# Fitting a nanobody to the helical face of TusE

The surface to look at is a mostly helical patch of the sulfurtransferase TusE from Desulfosarcina ovata. It offers aromatic rings, charged side chains and a neighbouring stretch where a helix runs out into a loop. A nanobody covers it, and we follow that binder through a series of mutants, each compared with the running best. All structures and binding outcomes here are computational predictions, not experimental measurements.

The target: MVLSINSSGPKRIVKRIDGRDIVFDRDGYLLDPLMWSEAVALFLAREAGLETLSEAHWRVLRFVRSYYLEEGKEPINHRIKLGTGMSIQEIQALFPDGMARGVKRLAGLPKPKGCGG

The starting nanobody: QVQLQESGGGLVMTGGSLRLSCAVSGRRSFLVNMAWFRQAPGKEREFVSGMNLIEDTTYSADSVKDRFTISRDKTKNTVYLQMNSLKPEDTAVYYCAASESPIPPGSFKPEDADYWGQGTQVTVSS

Here is the predicted structure of the unmutated complex.
């Protein structure tokens, strides 16, 4: 029996970034979070309308990335506030797509699983 | 939560060297900066050398920058202070300090520290 699978869009998107093929899921999250680089972050930022990333943007992204690499999980907002020295409002002003899609995705973290804490 | 334990102090002659260690233990914090401070008798606690743990950058007070070097060993959760060409004015209790927040280079003050060690005595004799 052959079942017809409706196309719901491409399952993976491949982009050439800094001479490497980088694979994203259909929501724009890295398929392999360990393939992240600052070039990947800049590419994603530009797609989101951030032509450049200021020192303040990089402080946020580098903290979130370092935390993820060392702790194996995403930082909660309180930890981001402490580790960057910035309020959540200041960070949201820097990243128009918000904390999940605008910060954590750009830092190469995996897609969040629902409302987990 | 976070606990800092200094070691490596002692008595040394002028011109000698010591290496201080600060072991980090505890489980419920993520540190962004670490630093060494010192306090000589009758003086205020003063900054010696510090390190941003995210950027892996270091900075030292002008009075020691040519003689003291801060470093770390990520695998041992330990920060070091290598002290060379020691002088009698380096005699002090040396404290390890840590912060969960970033601190601009050259601006680390005692009130910026979230955690302190108990200190280790360094005595430099003539």
């Amino acid at each position: 029996m052959v079942l017809s699978i409706n196309s719901s869009g491409p399952k993976r998107i491949v982009k050439r970034i800094d001479g490497r093929d980088i694979v994203f899921d259909r929501d724009g999250y890295l398929l392999d979070p360990l393939m992240w680089s600052e070039a990947v972050a800049l590419f994603l930022a530009r797609e989101a309308g951030l032509e450049t990333l200021s020192e303040a943007h990089w402080r946020v992204l580098r903290f979130v990335r370092s935390y993820y690499l060392e702790e194996g999980k995403e930082p909660i907002n309180h930890r981001i506030k402490l580790g960057t020295g910035m309020s959540i409002q200041e960070i949201q002003a820097l990243f128009p797509d918000g904390m999940a899609r605008g910060v954590k995705r750009l830092a190469g973290l995996p897609k969040p699983k629902g409302c987990g804490g | 939560q976070v606990q800092l334990q200094e070691s490596g102090g002692g008595l040394v002659m002028t011109g000698g060297s010591l290496r201080l260690s600060c072991a980090v233990s505890g489980r419920r914090s993520f540190l962004v900066n670490m630093a060494w401070f010192r306090q000589a008798p009758g003086k205020e606690r003063e900054f010696v050398s510090g390190m941003n743990l995210i950027e892996d950058t270091t900075y030292s007070a002008d009075s020691v920058k040519d003689r003291f070097t801060i470093s770390r060993d990520k695998t041992k959760n330990t920060v070091y202070l290598q002290m060379n060409s020691l002088k009698p004015e380096d005699t002090a209790v040396y404290y390890c300090a840590a912060s969960e927040s970033p601190i601009p280079p050259g601006s680390f003050k005692p009130e910026d520290a979230d955690y302190w060690g108990q200190g280790t005595q360094v005595t430099v004799s003539s």

Numbering runs sequentially along each chain, without an antibody scheme, and mutations always refer to the binder.

At the start, F30 in the binder's CDR1 lies against target F63, S66, Y67, E70 and E71, while V32 meets target F63 and G83. In CDR2, I54 rests on target R62, F63 and S66, and binder E55 forms a salt bridge with that arginine. CDR3 residues E100, S101 and P102 cover the target from L82 to G85.

## 1. I54V+P102S

The mutant I54V+P102S ranks better. In CDR2, the shorter valine keeps target R62 and F63 but lets go of S66. In CDR3, serine gives up the proline's contacts with target G83 and G85, stays against T84, and forms a backbone-to-backbone hydrogen bond with L82. Proline lacks an amide hydrogen, so replacing it plausibly allows this bond.

Meanwhile, binder S101 loses its own bond to target L82, and V32 loosens its hold. We cannot divide the gain between the mutations, and both go forward in the running best.

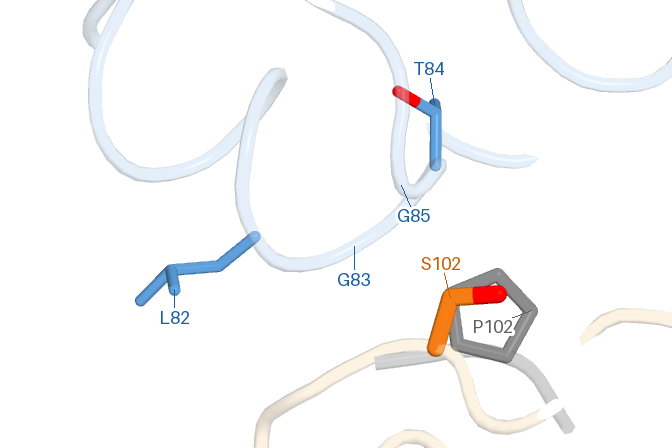
P102S beside target L82, G83, T84 and G85, with the old side chain in gray, the new one in orange and the target in blue, as in all close-ups. Only one of the repeated predictions is pictured each time, with dashes for its possible hydrogen bonds; the text counts only contacts that most of the models share.

## 2. F30R+S102N

With F30R+S102N, predicted affinity is far lower, and the model cannot place the binder reliably. In the running best, F30 lies against target F63, S66, Y67 and E70, and its backbone hydrogen-bonds to R79. A flexible, charged arginine is probably a poor substitute for a ring among rings, though asparagine could also disturb the CDR3 bond to target L82.

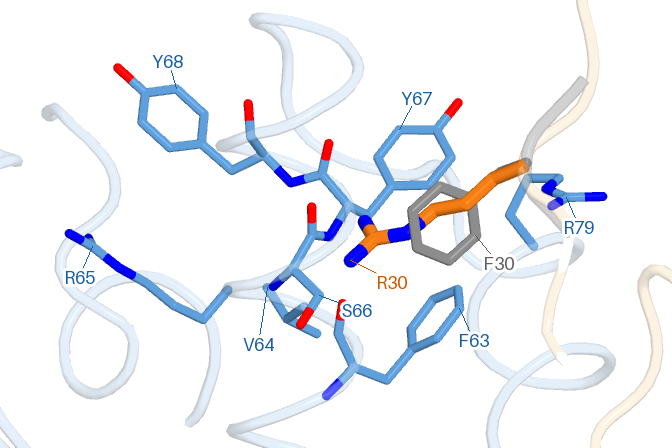
F30R, overlaid on the earlier pose, near target F63, S66, Y67 and R79.

## 3. R28G+V32A

Trimming CDR1 with R28G+V32A is expected to hurt badly, and no dependable binding geometry emerges. R28 only grazes target E71, and V32 only brushes target F63 and G83, so the contacts do not explain a drop this large. Perhaps these side chains help shape the loop that carries F30.

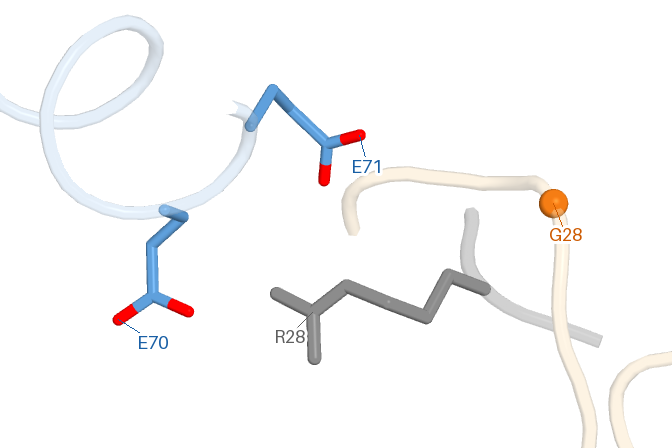
R28G, overlaid on the earlier pose, near target E70 and E71.

## 4. F30D+V54H

F30D+V54H ranks far worse, leaving the binder's position uncertain. Aspartate removes the CDR1 ring and would bring negative charge near target E70. Histidine puts a larger, polar group where valine meets target R62 and F63. Either could spoil the hydrophobic cover over that phenylalanine.

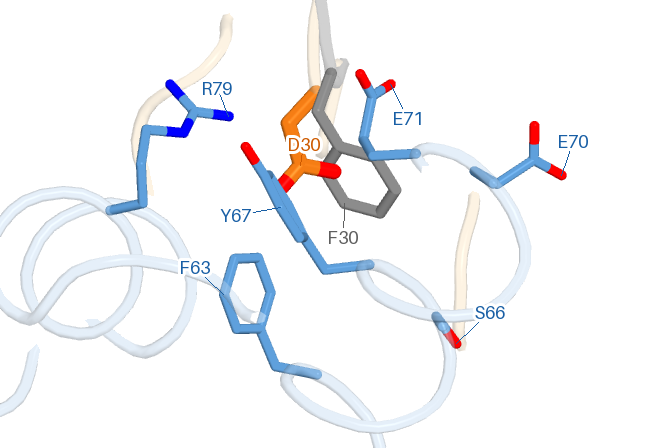
F30D, overlaid on the earlier pose, near target F63, Y67, E70 and R79.

## 5. E55Q+S101R

The pair E55Q+S101R is predicted to be tolerated, ranking about level with the running best. In CDR2, glutamine gives up the salt bridge to target R62, but settles against target R59 and hydrogen-bonds to its backbone. In CDR3, the long arginine leans on target L82, which serine scarcely reaches.

The salt bridge therefore seems dispensable here, perhaps because the new contacts offset its loss. Neither mutation is kept.

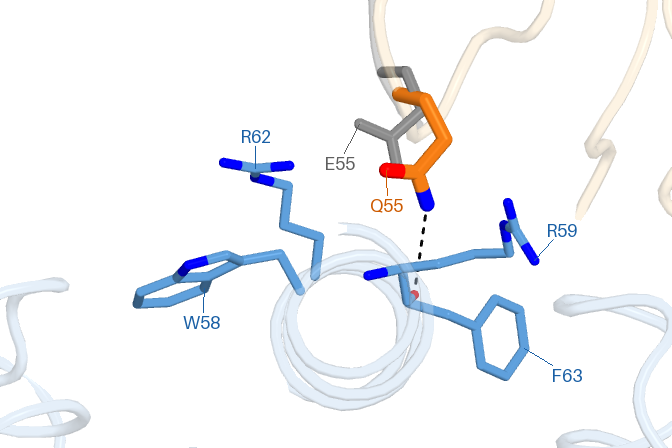
E55Q beside target W58, R59, R62 and F63.

## 6. R28G+F30L

For R28G+F30L, the predicted effect is strongly negative, and the complex is poorly defined. Leucine is hydrophobic, but lacks the flat face that phenylalanine offers target F63 and Y67. That may matter, yet R28G also appears in mutant 3, so we cannot pin the loss on leucine.

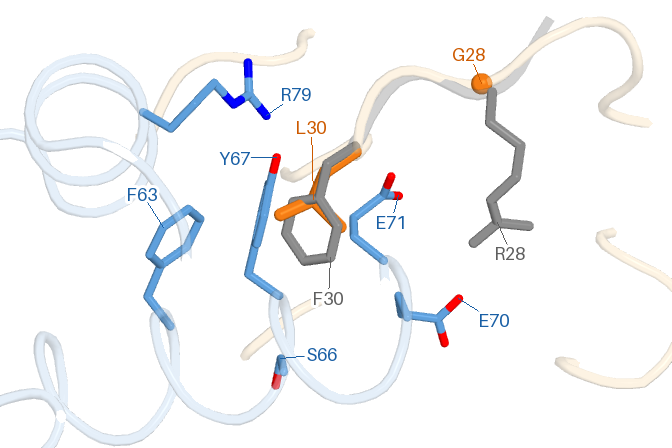
F30L+R28G, overlaid on the earlier pose, near target F63, Y67, E70 and E71.

## 7. R28Y+F30T

R28Y+F30T is predicted to be very damaging, with no trustworthy placement of the binder. Threonine is probably too short to span the surface from target F63 to E70. Tyrosine does give CDR1 a ring, but at a peripheral position that only skims target E71, and the pair shows no sign of compensation.

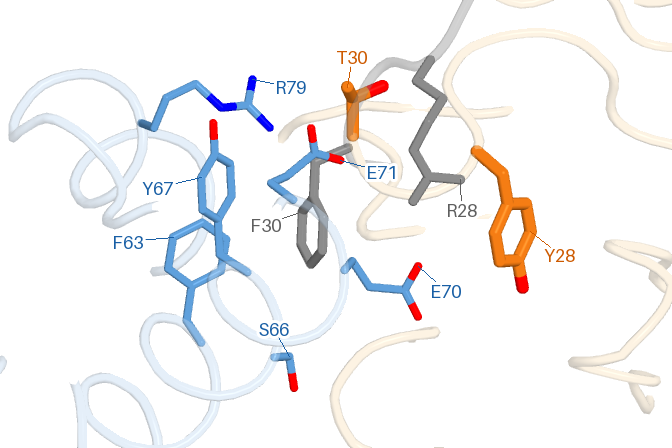
F30T+R28Y, overlaid on the earlier pose, near target F63, Y67, E70 and E71.

## 8. F30S+V54Q

Predicted affinity falls steeply with F30S+V54Q, and the model settles on no convincing arrangement. Both original side chains touch target F63, one from CDR1 and one from CDR2. A small serine and a polar glutamine would likely leave that ring without its hydrophobic partners.

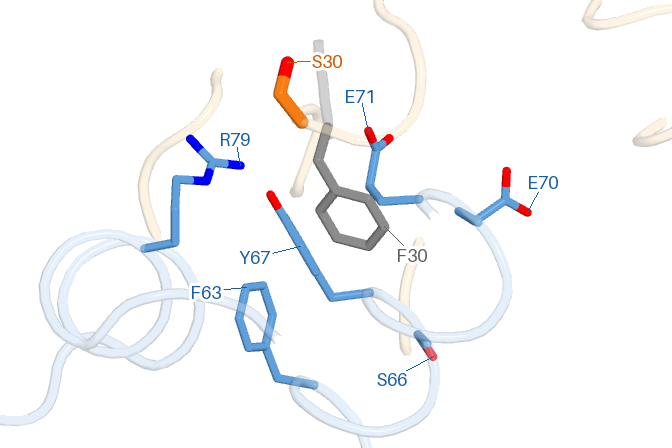
F30S, overlaid on the earlier pose, near target F63, S66, Y67 and E70.

## 9. L53W+V54I

The CDR2 mutant L53W+V54I ranks much worse, and its binding geometry is unresolved. L53 has no persistent contact with the target, while isoleucine at 54 already fits against target R62, F63 and S66 in the starting design. Suspicion therefore leans toward the bulky tryptophan distorting the loop, although isoleucine may behave differently now that CDR3 has changed.

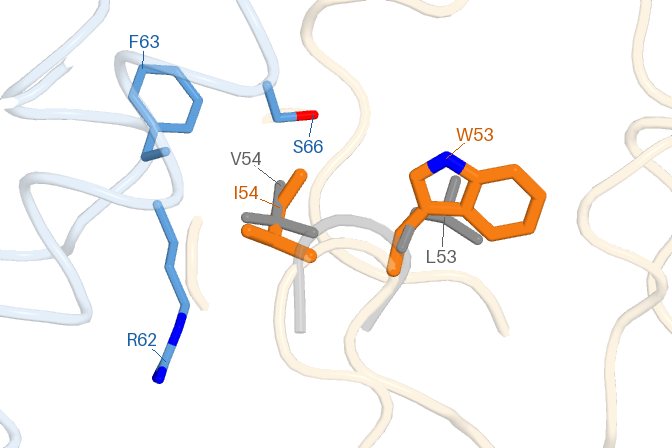
V54I+L53W near target R62, F63 and S66.

## 10. R28H+F30W

R28H+F30W is expected to hurt severely, and the binder finds no reliable seat. Tryptophan keeps position 30 aromatic, but its double ring may not fit against target F63 and Y67 as phenylalanine does. Histidine also shortens and largely neutralizes the side chain near target E71, so there is a second possible cause.

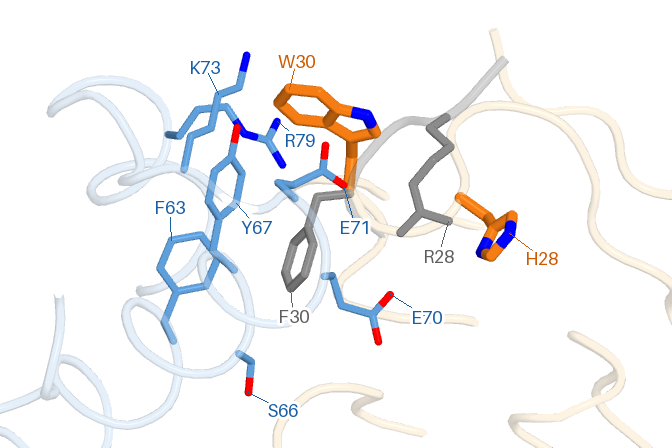
F30W+R28H, overlaid on the earlier pose, near target F63, Y67, E71 and K73.

## 11. F30P+S101N

Here F30P+S101N gives much lower predicted affinity, along with an uncertain complex. Proline removes the aromatic ring and constrains the CDR1 backbone, just where it bonds to target R79. S101 has only a marginal contact with target L82 and changes without apparent harm in mutant 5, making proline the likelier, though unproven, cause.

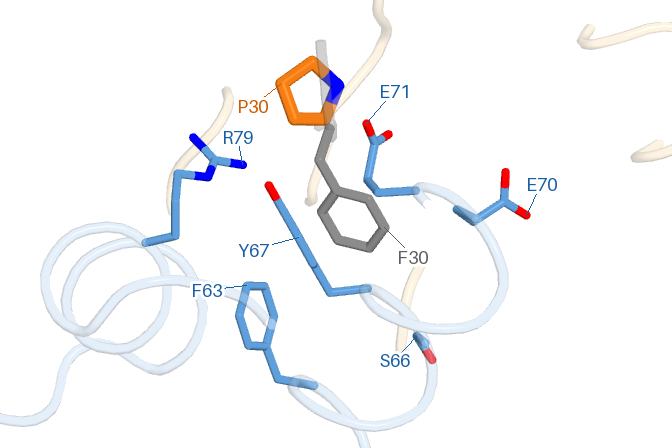
F30P, overlaid on the earlier pose, near target F63, Y67, E70 and R79.

## 12. N33T+S102Y

N33T+S102Y ranks far better. In CDR3, tyrosine keeps the backbone bond to target L82 and the contact with T84. It also reaches target G85 and R59, lying against the arginine and hydrogen-bonding to it. Tyrosine suits such a spot: its ring covers surface that serine cannot reach, and its hydroxyl can meet a polar partner.

In CDR1, neither asparagine nor threonine at 33 touches the target consistently, but neighbouring V32 regains its contact with target F63. Threonine may help position that loop, so the gain belongs to the pair. Both mutations join the running best.

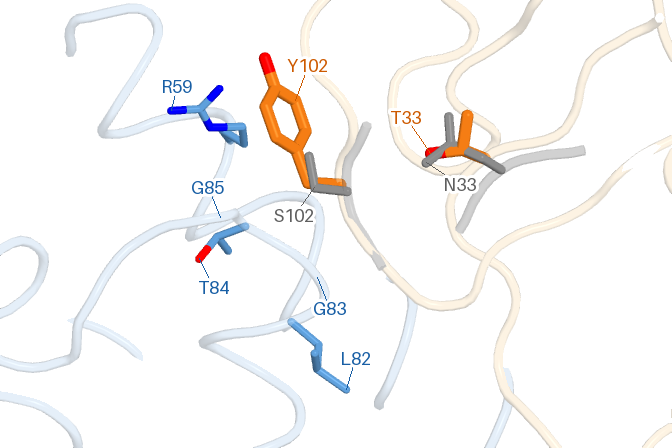
S102Y+N33T with target R59, L82, G83, T84 and G85.

## 13. F30W+E100W

The predicted effect of F30W+E100W is sharply negative. W30 retains the backbone bond to target R79 but loses phenylalanine's contacts with target F63, S66, Y67 and E70. In CDR3, E100 forms a salt bridge with that same arginine, whereas the uncharged W100 makes only a backbone hydrogen bond.

Binder S29 picks up target E70 and E71, and binder E55 pairs with target R59. These new contacts apparently cannot make up for the losses.

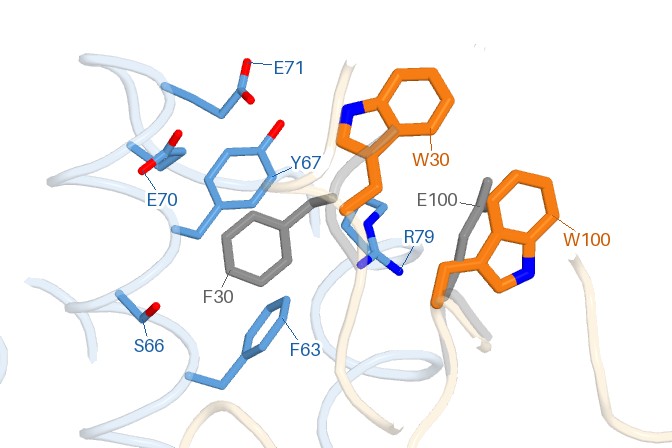
F30W+E100W beside target F63, Y67, E70 and R79.

## 14. E100M+Y102I

Changing CDR3 with E100M+Y102I is predicted to be highly damaging, and the binder's placement becomes doubtful. Methionine cannot form the salt bridge to target R79, and isoleucine has neither the ring nor the hydroxyl that tyrosine presents to target R59. Hydrophobic bulk alone seems a poor match for these arginines.

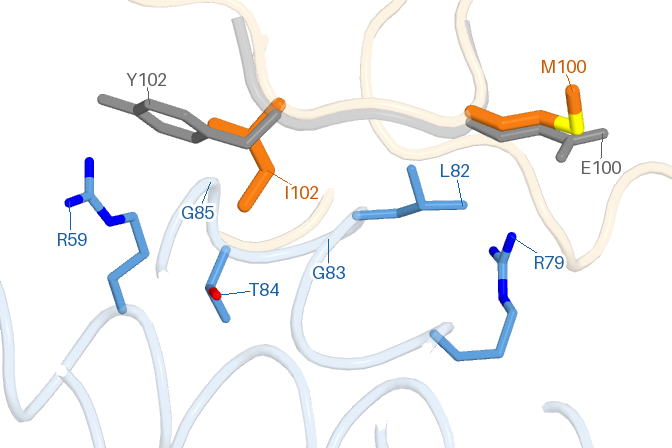
Y102I+E100M, overlaid on the earlier pose, near target R59, R79, L82 and T84.

## 15. E55K+Y102N

E55K+Y102N ranks far worse than the running best, without a credible modelled complex. Binder E55 now sits near the target's own E55, so lysine might relieve a repulsion. However, it would also bring positive charge toward target R59 and R62. Asparagine, meanwhile, removes the ring spanning target R59, T84 and G85, which could outweigh any relief.

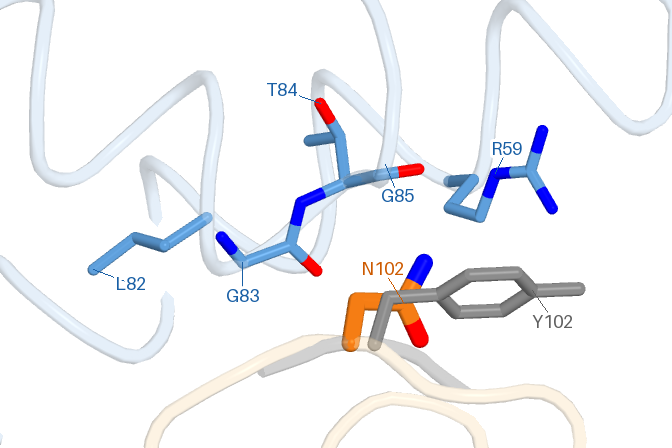
Y102N, overlaid on the earlier pose, near target R59, L82, T84 and G85.

## 16. F30Q+E100S

With F30Q+E100S, predicted affinity is much lower. Glutamine hydrogen-bonds to target E71 in place of phenylalanine's broad contact around target F63 and Y67. Serine trades the salt bridge with target R79 for a backbone hydrogen bond. As in mutant 13, binder S29 meets target E70 and binder E55 pairs with target R59, and again this seems a poor exchange.

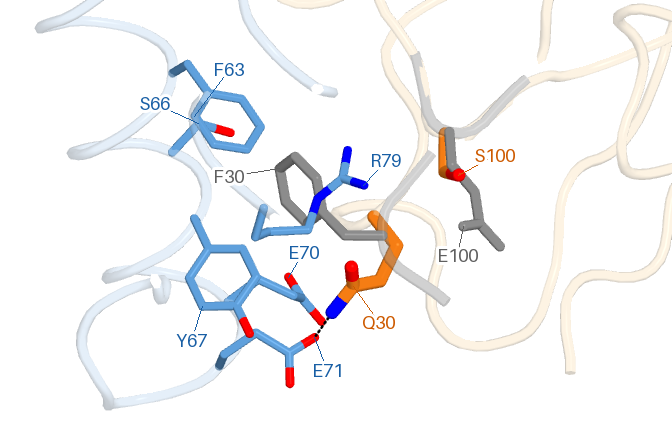
F30Q+E100S beside target F63, Y67, E71 and R79.

## 17. V54N+E100W

V54N+E100W is expected to hurt greatly, and the model offers no dependable complex. Asparagine puts a polar amide where valine rests on target R62 and F63, while tryptophan removes the charge facing target R79. Either loss could account for the result.

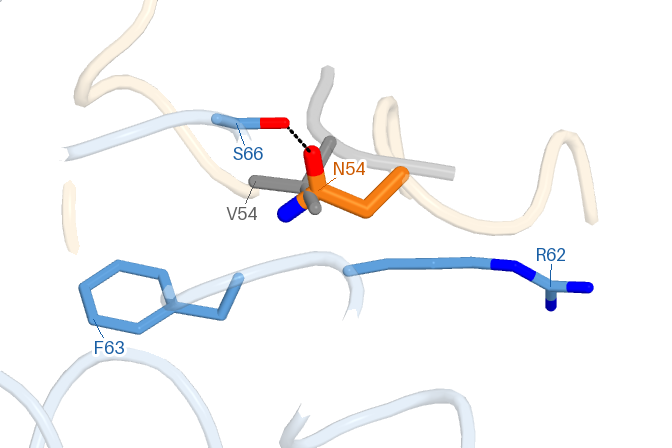
V54N near target R62, F63 and S66.

## The resulting design

The overall best is mutant 12, which carries N33T+I54V+P102Y relative to the start. It ranks far better than the starting nanobody, and its interface is predicted with confidence.

Its sequence: QVQLQESGGGLVMTGGSLRLSCAVSGRRSFLVTMAWFRQAPGKEREFVSGMNLVEDTTYSADSVKDRFTISRDKTKNTVYLQMNSLKPEDTAVYYCAASESYIPPGSFKPEDADYWGQGTQVTVSS

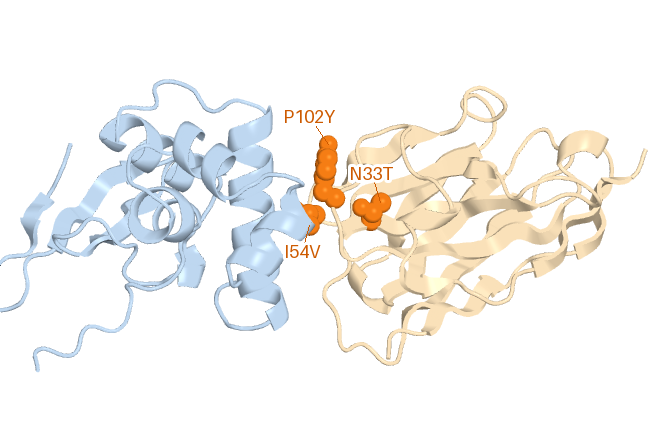
The whole final complex, with the target in pale blue, the binder in pale orange and side chains that differ from the start as orange spheres.

## What this target wants

The predictions favor hydrophobic cover around target F63: phenylalanine at binder position 30, which also reaches target Y67, flanked by valines at 32 and 54. They favor tyrosine at 102, with its ring and hydroxyl toward target R59 and its backbone bonded to target L82, accompanied by threonine at 33. Complementary charges complete the modelled interface, with binder E100 facing target R79 and framework residue K74 facing target E70. Binder positions 55 and 101 appear more forgiving, at least for glutamine and arginine together.

Mutations come in pairs, so the warnings about single positions are inferences. Still, the predictions argue against replacing F30, even with another aromatic, removing the charge at 100, or putting polar side chains at 54 and asparagine or isoleucine at 102. They also suggest caution at binder R28 and L53, which make little contact but may support the loops that do.